Client: The target is adenylosuccinate synthase from Brachyspira, possibly a single domain of it.

Target sequence: MKKIKKITHSDLCRLTAKYFLESIALIEYKCLLVKENPDVLIFDNYSNTTLYEIKTDVKDFRRDLLKPHRIVYKLDSKMRIETFKSSIGTNRYYVCPEGLIKKEDLPIGWGLIWYYDNGNFKIQKKSGAFKIDKGLENRLLINTIKRINHGKCSNILIRDYIEYE

Starting minibinder: HPLDNLTLSQRIQLLFALGARGGEEAAEAAIALFRNIFEEINPKHRRRGQEIGQRFRTQVERRARGETDDEEELVKIILDLMELLDQ

Predicted starting complex, target first:
């Protein structure tokens, strides 16, 4: 009989990236191009991205709620709140151990995914579509290519493509 | 009314955004929203809630007068509020 230790933030980041990998996944990607480093950012085979913000502690979630790209309220014209800061992720999810964050706790537009001890992920709420800075996402991808060229691949997952030529 | 459709978490986010915005109109809205959120605090913790409310009012009014542009104290106040709301 094995005692299961509480999953770490970094472990859940890697598990999330592996589970949802489409084309390229950036994991805990530290880059000067962005003010907020993504926990997991996955590029699909087209032009969409999915941002996964991993939370293993409720206090960290509370701090995250106050970040600029979480607060997108449009009230009447006098109370409209908008951000002009660059943002990434067409779709955006919080990912946490089962039950840590509830659907009613989410910022507007964000989805929620629960991670279970058996290794499964289940979407509790689907993300809406967010406005993105495609130029910034392209620069992140170029940065990834440069890191790969310098052998710095530990935070990058790529789905294998078959080369027959 | 704008508040009718917002969850508690969303009202707290709006509270932070209004409190950080500056100006008298935003300050008045932030103080009114705090009163709305205050009713969600467990009655056993009302004194602590009132203390947080006074800190919030003071900070928001200072920002409205242009006496500060630093968000650090406001963040701390909102985090304390969130923690209290979970008790």
């Amino acid at each position: 009989m094995k005692k299961i230790k509480k999953i770490t933030h970094s472990d859940l980041c890697r598990l999330t990236a592996k589970y949802f990998l489409e084309s390229i996944a950036l994991i805990e990607y530290k880059c000067l191009l962005v003010k907020e480093n993504p926990d997991v950012l996955i590029f699909d085979n087209y032009s969409n991205t999915t941002l996964y913000e991993i939370k293993t502690d409720v206090k960290d979630f509370r701090r995250d709620l106050l970040k600029p790209h979480r607060i997108v309220y449009k009230l009447d014209s006098k109370m409209r709140i908008e951000t002009f800061k660059s943002s990434i992720g067409t779709n955006r999810y919080y990912v946490c151990p089962e039950g840590l964050i509830k659907k009613e706790d989410l910022p507007i537009g964000w989805g929620l995914i629960w991670y279970y001890d058996n290794g499964n992920f289940k979407i509790q709420k689907k993300s809406g579509a967010f406005k993105i800075d495609k130029g910034l996402e392209n620069r992140l991808l170029i940065n990834t290519i440069k890191r790969i060229n310098h052998g710095k691949c530990s935070n990058i997952l790529i789905r294998d493509y078959i080369e027959y030529e | 009314h704008p508040l009718d459709n917002l969850t508690l978490s969303q009202r707290i986010q709006l509270l932070f955004a209004l409190g950080a915005r500056g100006g008298e109109e935003a300050a008045e809205a932030a103080i009114a929203l705090f009163r709305n959120i205050f009713e969600e605090i467990n009655p056993k913790h009302r004194r602590r809630g009132q203390e947080i409310g006074q800190r919030f009012r003071t900070q928001v009014e200072r920002r409205a007068r242009g006496e500060t542009d630093d968000e650090e104290e406001l963040v701390k106040i909102i985090l304390d509020l969130m923690e209290l709301l979970d008790q």

Consultant: All structures and binding outcomes here are computed, not measured.

Client: What is the verdict on E83M?

Consultant: Detrimental, by prediction. Binder position 83, in helix 4, only grazes target R62 with either side chain. Binder A17 gains contact with target I71 while F16 loses it. Removing a negative charge near an arginine may be the cost.

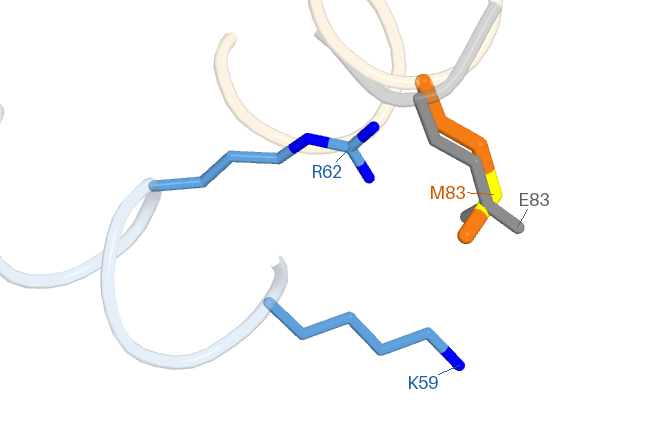
E83M near target K59 and R62, with the old side chain gray, the new one orange and target residues blue. Here and below, any dashes link polar atoms that lie close in one sampled model; only those that persist from model to model count as bonds in the text.

Client: Would you expect Q10D to help the binder engage the target?

Consultant: No, it should hinder engagement. Q10, in binder helix 1, lies against target Y73 and I108, and the candidate cannot be placed reliably. A short, charged aspartate probably suits those hydrophobic surfaces poorly.

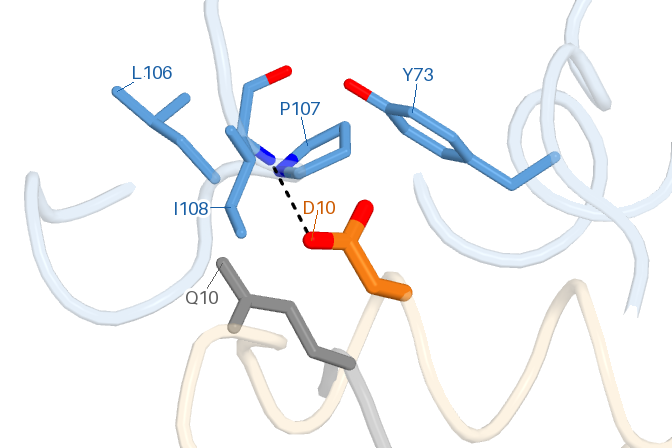
Q10D with target Y73, L106, P107 and I108.

Client: Is L6Q worse at binding than the running best?

Consultant: Yes, it is predicted to be worse. The binder's loop leucine brushes target Y73 and I108, whereas glutamine makes no lasting contact. Even this light hydrophobic touch may be useful.

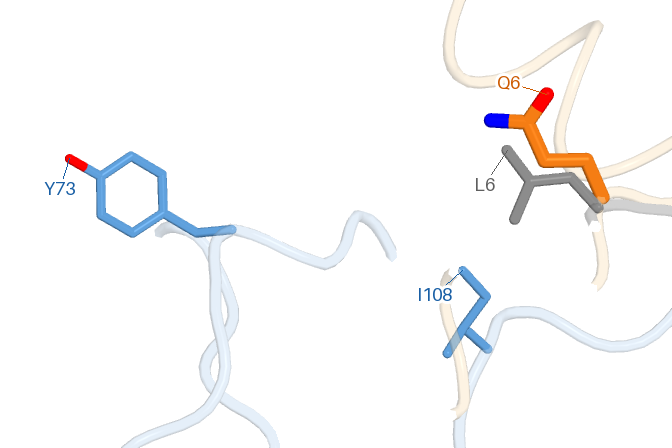
L6Q with target Y73 and I108.

Client: Which way does binding move with L79Q?

Consultant: Sharply downward in the predictions. L79, in binder helix 4, rests against target R62, R63 and L66, and with glutamine the binding arrangement becomes uncertain. Arginine has a greasy stem beneath its charged tip, so this patch plausibly favors a nonpolar partner.

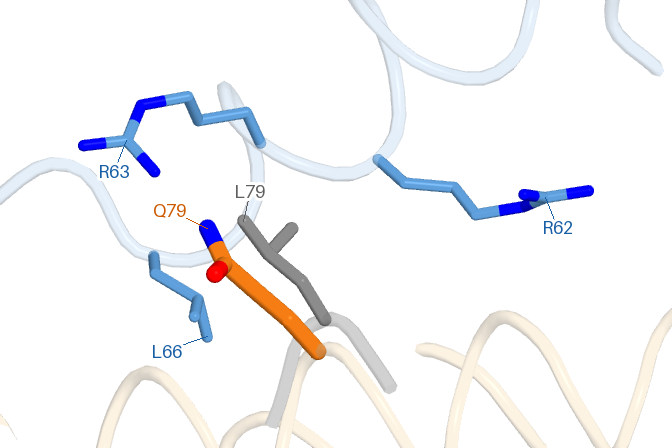
L79Q with target R62, R63 and L66.

Client: With R21K, would the complex be more or less stable?

Consultant: About equally stable, as modelled. The arginine in binder helix 1 has no persistent partner on the target, and lysine keeps the charge while only skimming target R80. The starting design remains the running best.

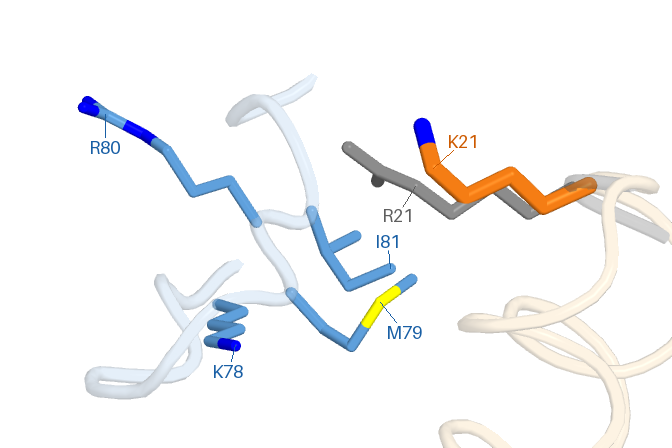
R21K with target K78, M79, R80 and I81.

Client: Your verdict on M82L?

Consultant: Strongly detrimental, by prediction. M82, in binder helix 4, nestles against target R62 and L66, but the leucine candidate has no dependable placement. Both residues are hydrophobic, so I suspect shape: leucine branches earlier and has less reach.

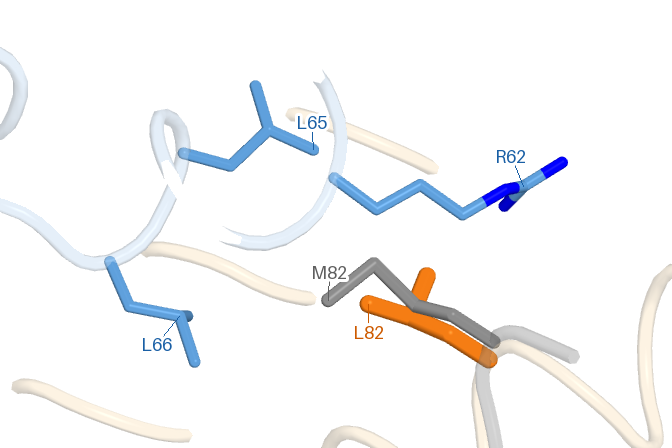
M82L with target R62, L65 and L66.

Client: Should L14G+L79Y+D86A help engagement?

Consultant: No, it should hinder it severely. Binder L14 covers target Y73 and L75, L79 sits on the R62, R63 and L66 patch, and D86 forms a salt bridge with R62. The candidate strips away a hydrophobic side chain, enlarges another and removes a charge. No trustworthy arrangement emerges, and the blame cannot be divided.

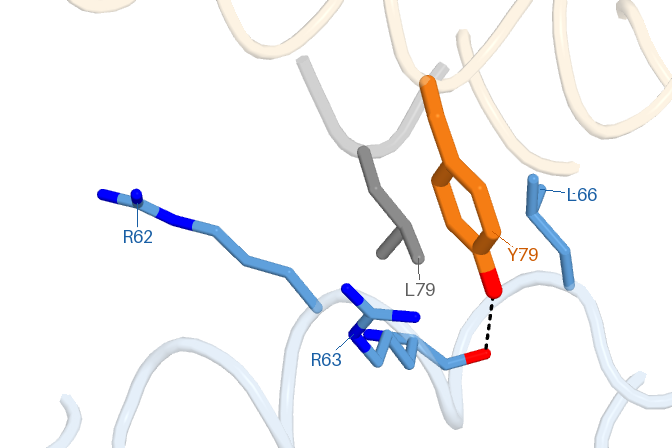
The L79Y change with target R62, R63 and L66.

Client: Does Q10M bind worse than the running best?

Consultant: Yes, far worse in the predictions, and its position on the target is unresolved. Methionine might seem suited to target Y73 and I108, but like aspartate it loses to glutamine. Binder position 10 may need glutamine's combination of length and a neutral, hydrogen-bonding tip.

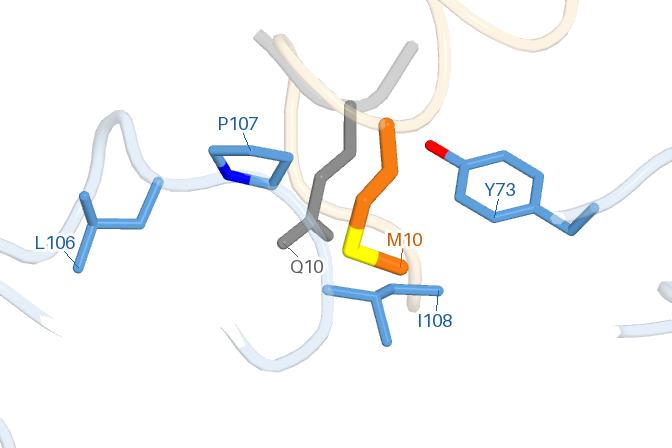
Q10M with target Y73, L106, P107 and I108.

Client: In which direction does R21E+R48E+K76E shift binding?

Consultant: Neither, as computed. Binder positions 21 and 48, in helices 1 and 3, have no sustained target contact before or after. In helix 4, E76 gains a salt bridge to target R63 where lysine had no partner, while binder L79 loses target L66. These effects may offset each other, and the changes are not kept.

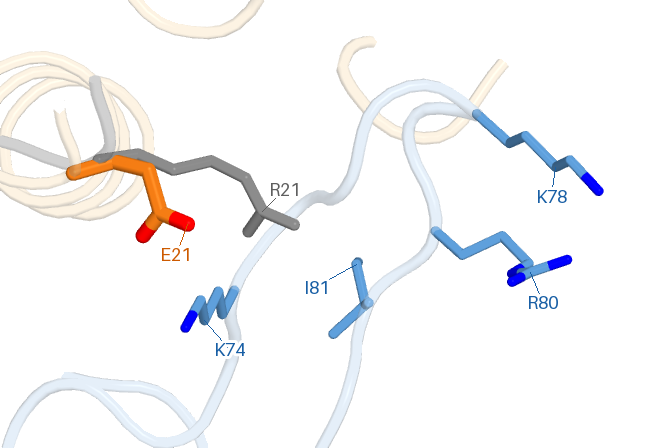
The R21E change with target K74, K78, R80 and I81.

Client: Would L14F+L18F+L79H make the complex more or less stable?

Consultant: Much less stable, by prediction, with no convincing way of docking. Rings replace binder L14 against target Y73 and L75, L18 at the edge of target M79, and L79 on the arginine patch. Crowding or histidine's polarity could matter, but no change is isolated.

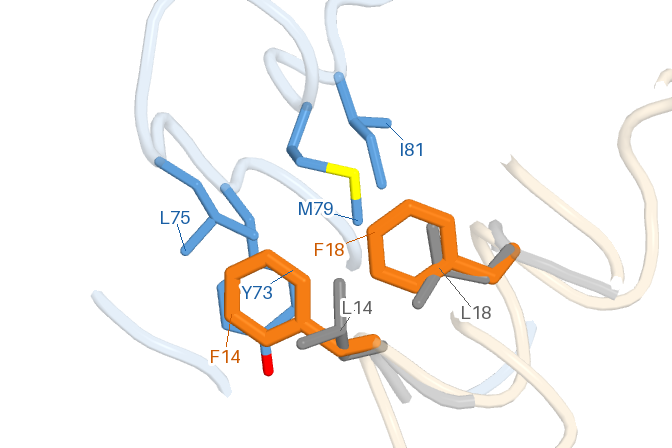
L14F+L18F laid onto the earlier design's pose, with target Y73, L75, M79 and I81.

Client: What is the verdict on S9T?

Consultant: Beneficial, by prediction. S9, in binder helix 1, touches target D105 and hydrogen-bonds to its backbone. Threonine loses that bond but stays against D105 and reaches target L65. Its extra methyl probably supplies useful hydrophobic contact. This candidate becomes the running best.

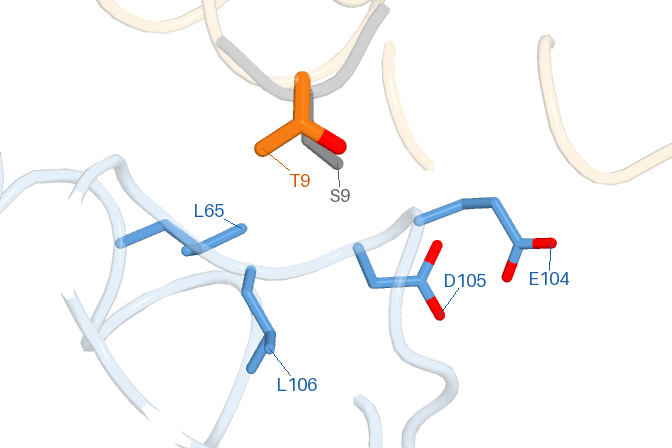
S9T with target L65, E104, D105 and L106.

Client: Would you expect M82A to help?

Consultant: No, it should hinder engagement. Binder M82 meets target R62 and L66, whereas alanine scarcely reaches R62 and loses L66. The position seems to need reach, though size alone cannot explain why leucine's predicted loss is larger.

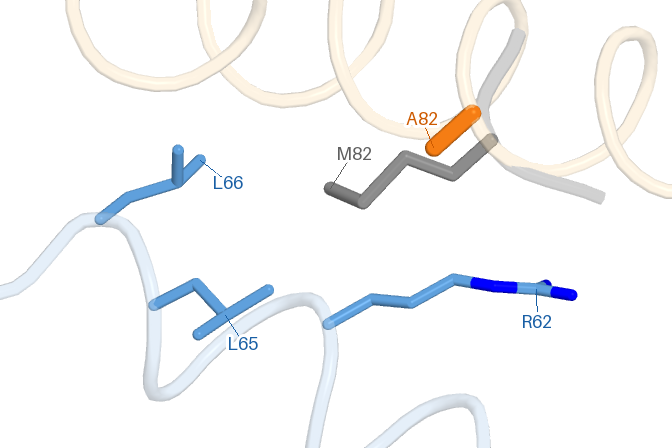
M82A with target R62, L65 and L66.

Client: Is Q13E+L14F+L79D worse than the running best?

Consultant: Yes, predicted binding is far worse, and the placement is unreliable. Q13, in binder helix 1, hydrogen-bonds to the backbone of target L65 and R70 and lies against I71 and P107. Glutamate cannot donate such bonds. The candidate also enlarges binder L14 beside target Y73 and puts a charge where L79 meets R62 and R63. Any of these could contribute.

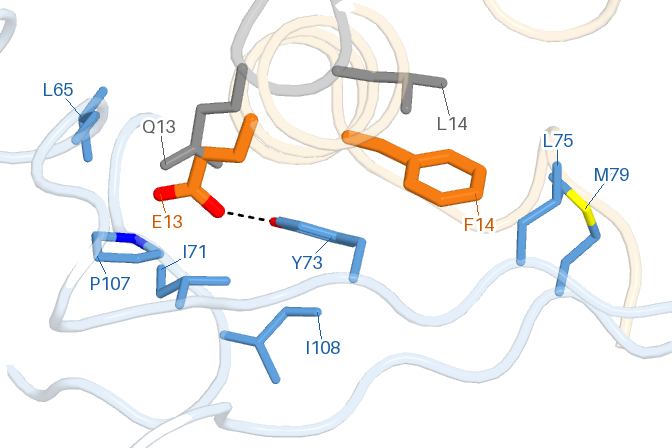
Q13E+L14F with target L65, I71, Y73, L75, M79, P107 and I108.

Client: Which way does binding go with Q13M?

Consultant: There is no clear predicted shift. Methionine gives up the backbone hydrogen bonds but fits against target L65, R70, I71 and P107, while binder Q10 gains a bond to the backbone of target L106. These gains may compensate. The running best keeps Q13.

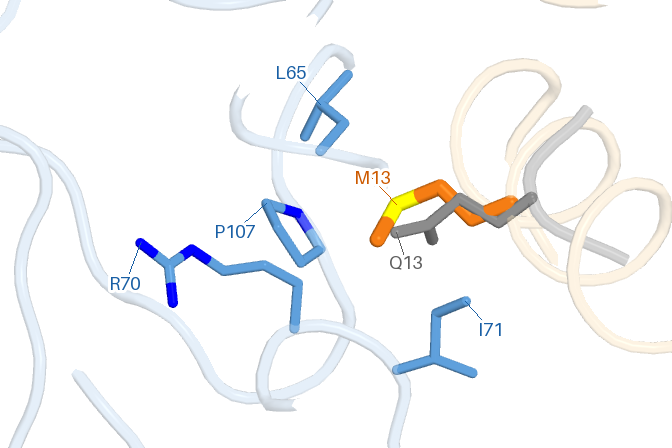
Q13M with target L65, R70, I71 and P107.

Client: With Q13Y, is the complex more or less stable?

Consultant: Much less stable, as modelled, and no credible arrangement replaces glutamine's contacts. Since methionine is tolerated, the space among target L65, I71 and P107 probably accepts a slender, flexible chain more readily than a broad ring.

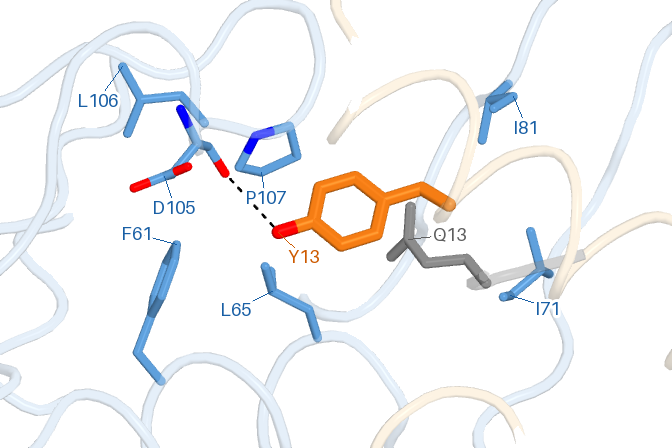
Q13Y with target F61, L65, I71, I81, D105, L106 and P107.

Client: Your verdict on T9W?

Consultant: Strongly detrimental, by prediction. Tryptophan retains threonine's contacts with target L65 and D105, adds R62 and hydrogen-bonds to D105. Binder T7 and Q10 gain backbone bonds to target E104 and L106, although binder L79 loses R62. The contacts do not explain so large a drop; the bulky ring may strain the fit.

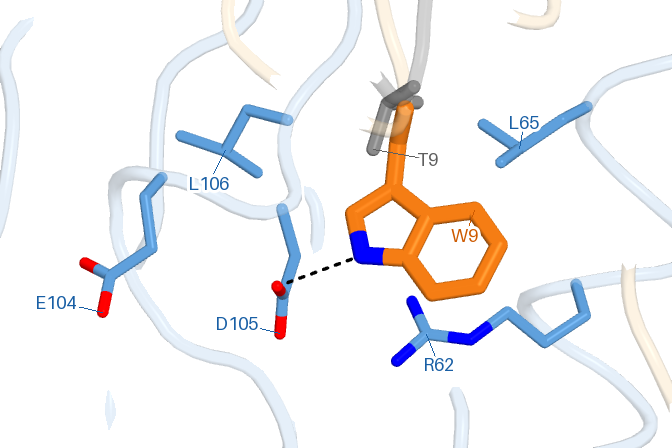
T9W with target R62, L65, E104, D105 and L106.

Client: Would you expect A29Q to aid engagement?

Consultant: Yes, it should help. Alanine in binder helix 2 has no regular target contact, while the longer glutamine just reaches target M79. That may extend the interface's edge, though so light a touch is an incomplete explanation. A29Q joins S9T in the running best.

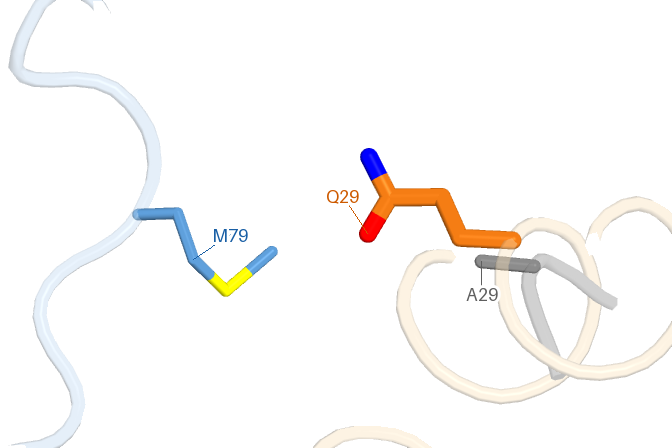
A29Q with target M79.

Client: Is N5K+K76E+M82F worse at binding than the running best?

Consultant: No, it is predicted to be better, and the changes are kept. Binder loop position 5 stays clear of the target. The previously unpaired position 76 now forms a salt bridge with target R63, as does binder E72. F82 keeps methionine's contact with target R62 but trades L66 for L65, perhaps because its flat ring offers a reach and shape that leucine and alanine lack. Binder Q10 also bonds to the backbone of target L106, and Q13 gains side-chain contact with L65. No single change can take the credit.

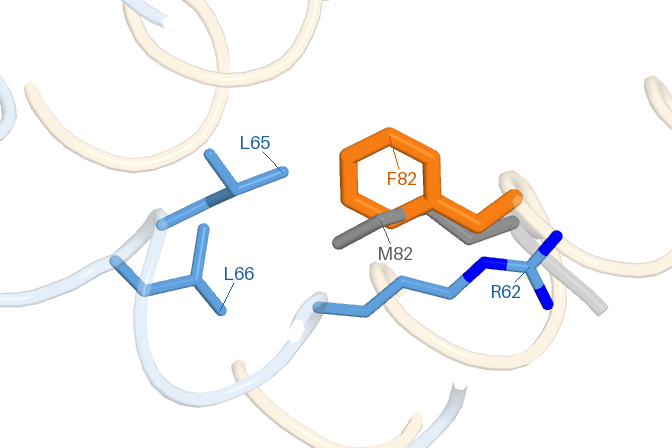
The M82F change with target R62, L65 and L66.

Client: Which design is best overall?

Consultant: That last candidate, carrying N5K+S9T+A29Q+K76E+M82F. Its predicted binding is far better than the starting design's, and its interface is modelled with confidence.

Final sequence: HPLDKLTLTQRIQLLFALGARGGEEAAEQAIALFRNIFEEINPKHRRRGQEIGQRFRTQVERRARGETDDEEELVEIILDLFELLDQ

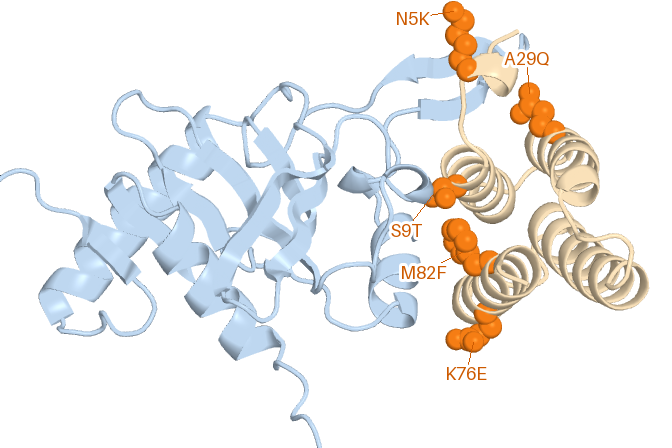
The final complex, with the target pale blue, the binder pale orange and side chains that differ from the start as orange spheres.

Client: What does this target want from a binder?

Consultant: The predictions favor an interface carried by binder helices 1 and 4. In helix 1, they favor a small threonine at 9 against target D105, and glutamine at 10 to meet I108 and the L106 backbone. Position 13 suits a slender, neutral chain, glutamine or methionine, among target L65, R70, I71 and P107. Binder L14, F16, A17 and L18 provide hydrophobic cover for target L66, I71, Y73 and L75. At the edges, binder L6 meets target I81 and Q29 meets M79.

In helix 4, they favor nonpolar contact bordered by acids. Binder V75 and I78 cover target L66, L79 lies along R62 and R63, and position 82 takes methionine or, in the best combination, phenylalanine. Binder E72 and E76 pair with target R63, and D86 with R62. E83 is also worth keeping.

They disfavor large rings at binder positions 9 and 13, aspartate or methionine at 10, glutamine at 6 or 79, and leucine or alanine at 82. Replacements at 14, 18 and 86 appear only in losing combinations, so their individual costs are unknown. Extra contacts alone do not guarantee better predicted binding; each side chain apparently has to fit the space as well.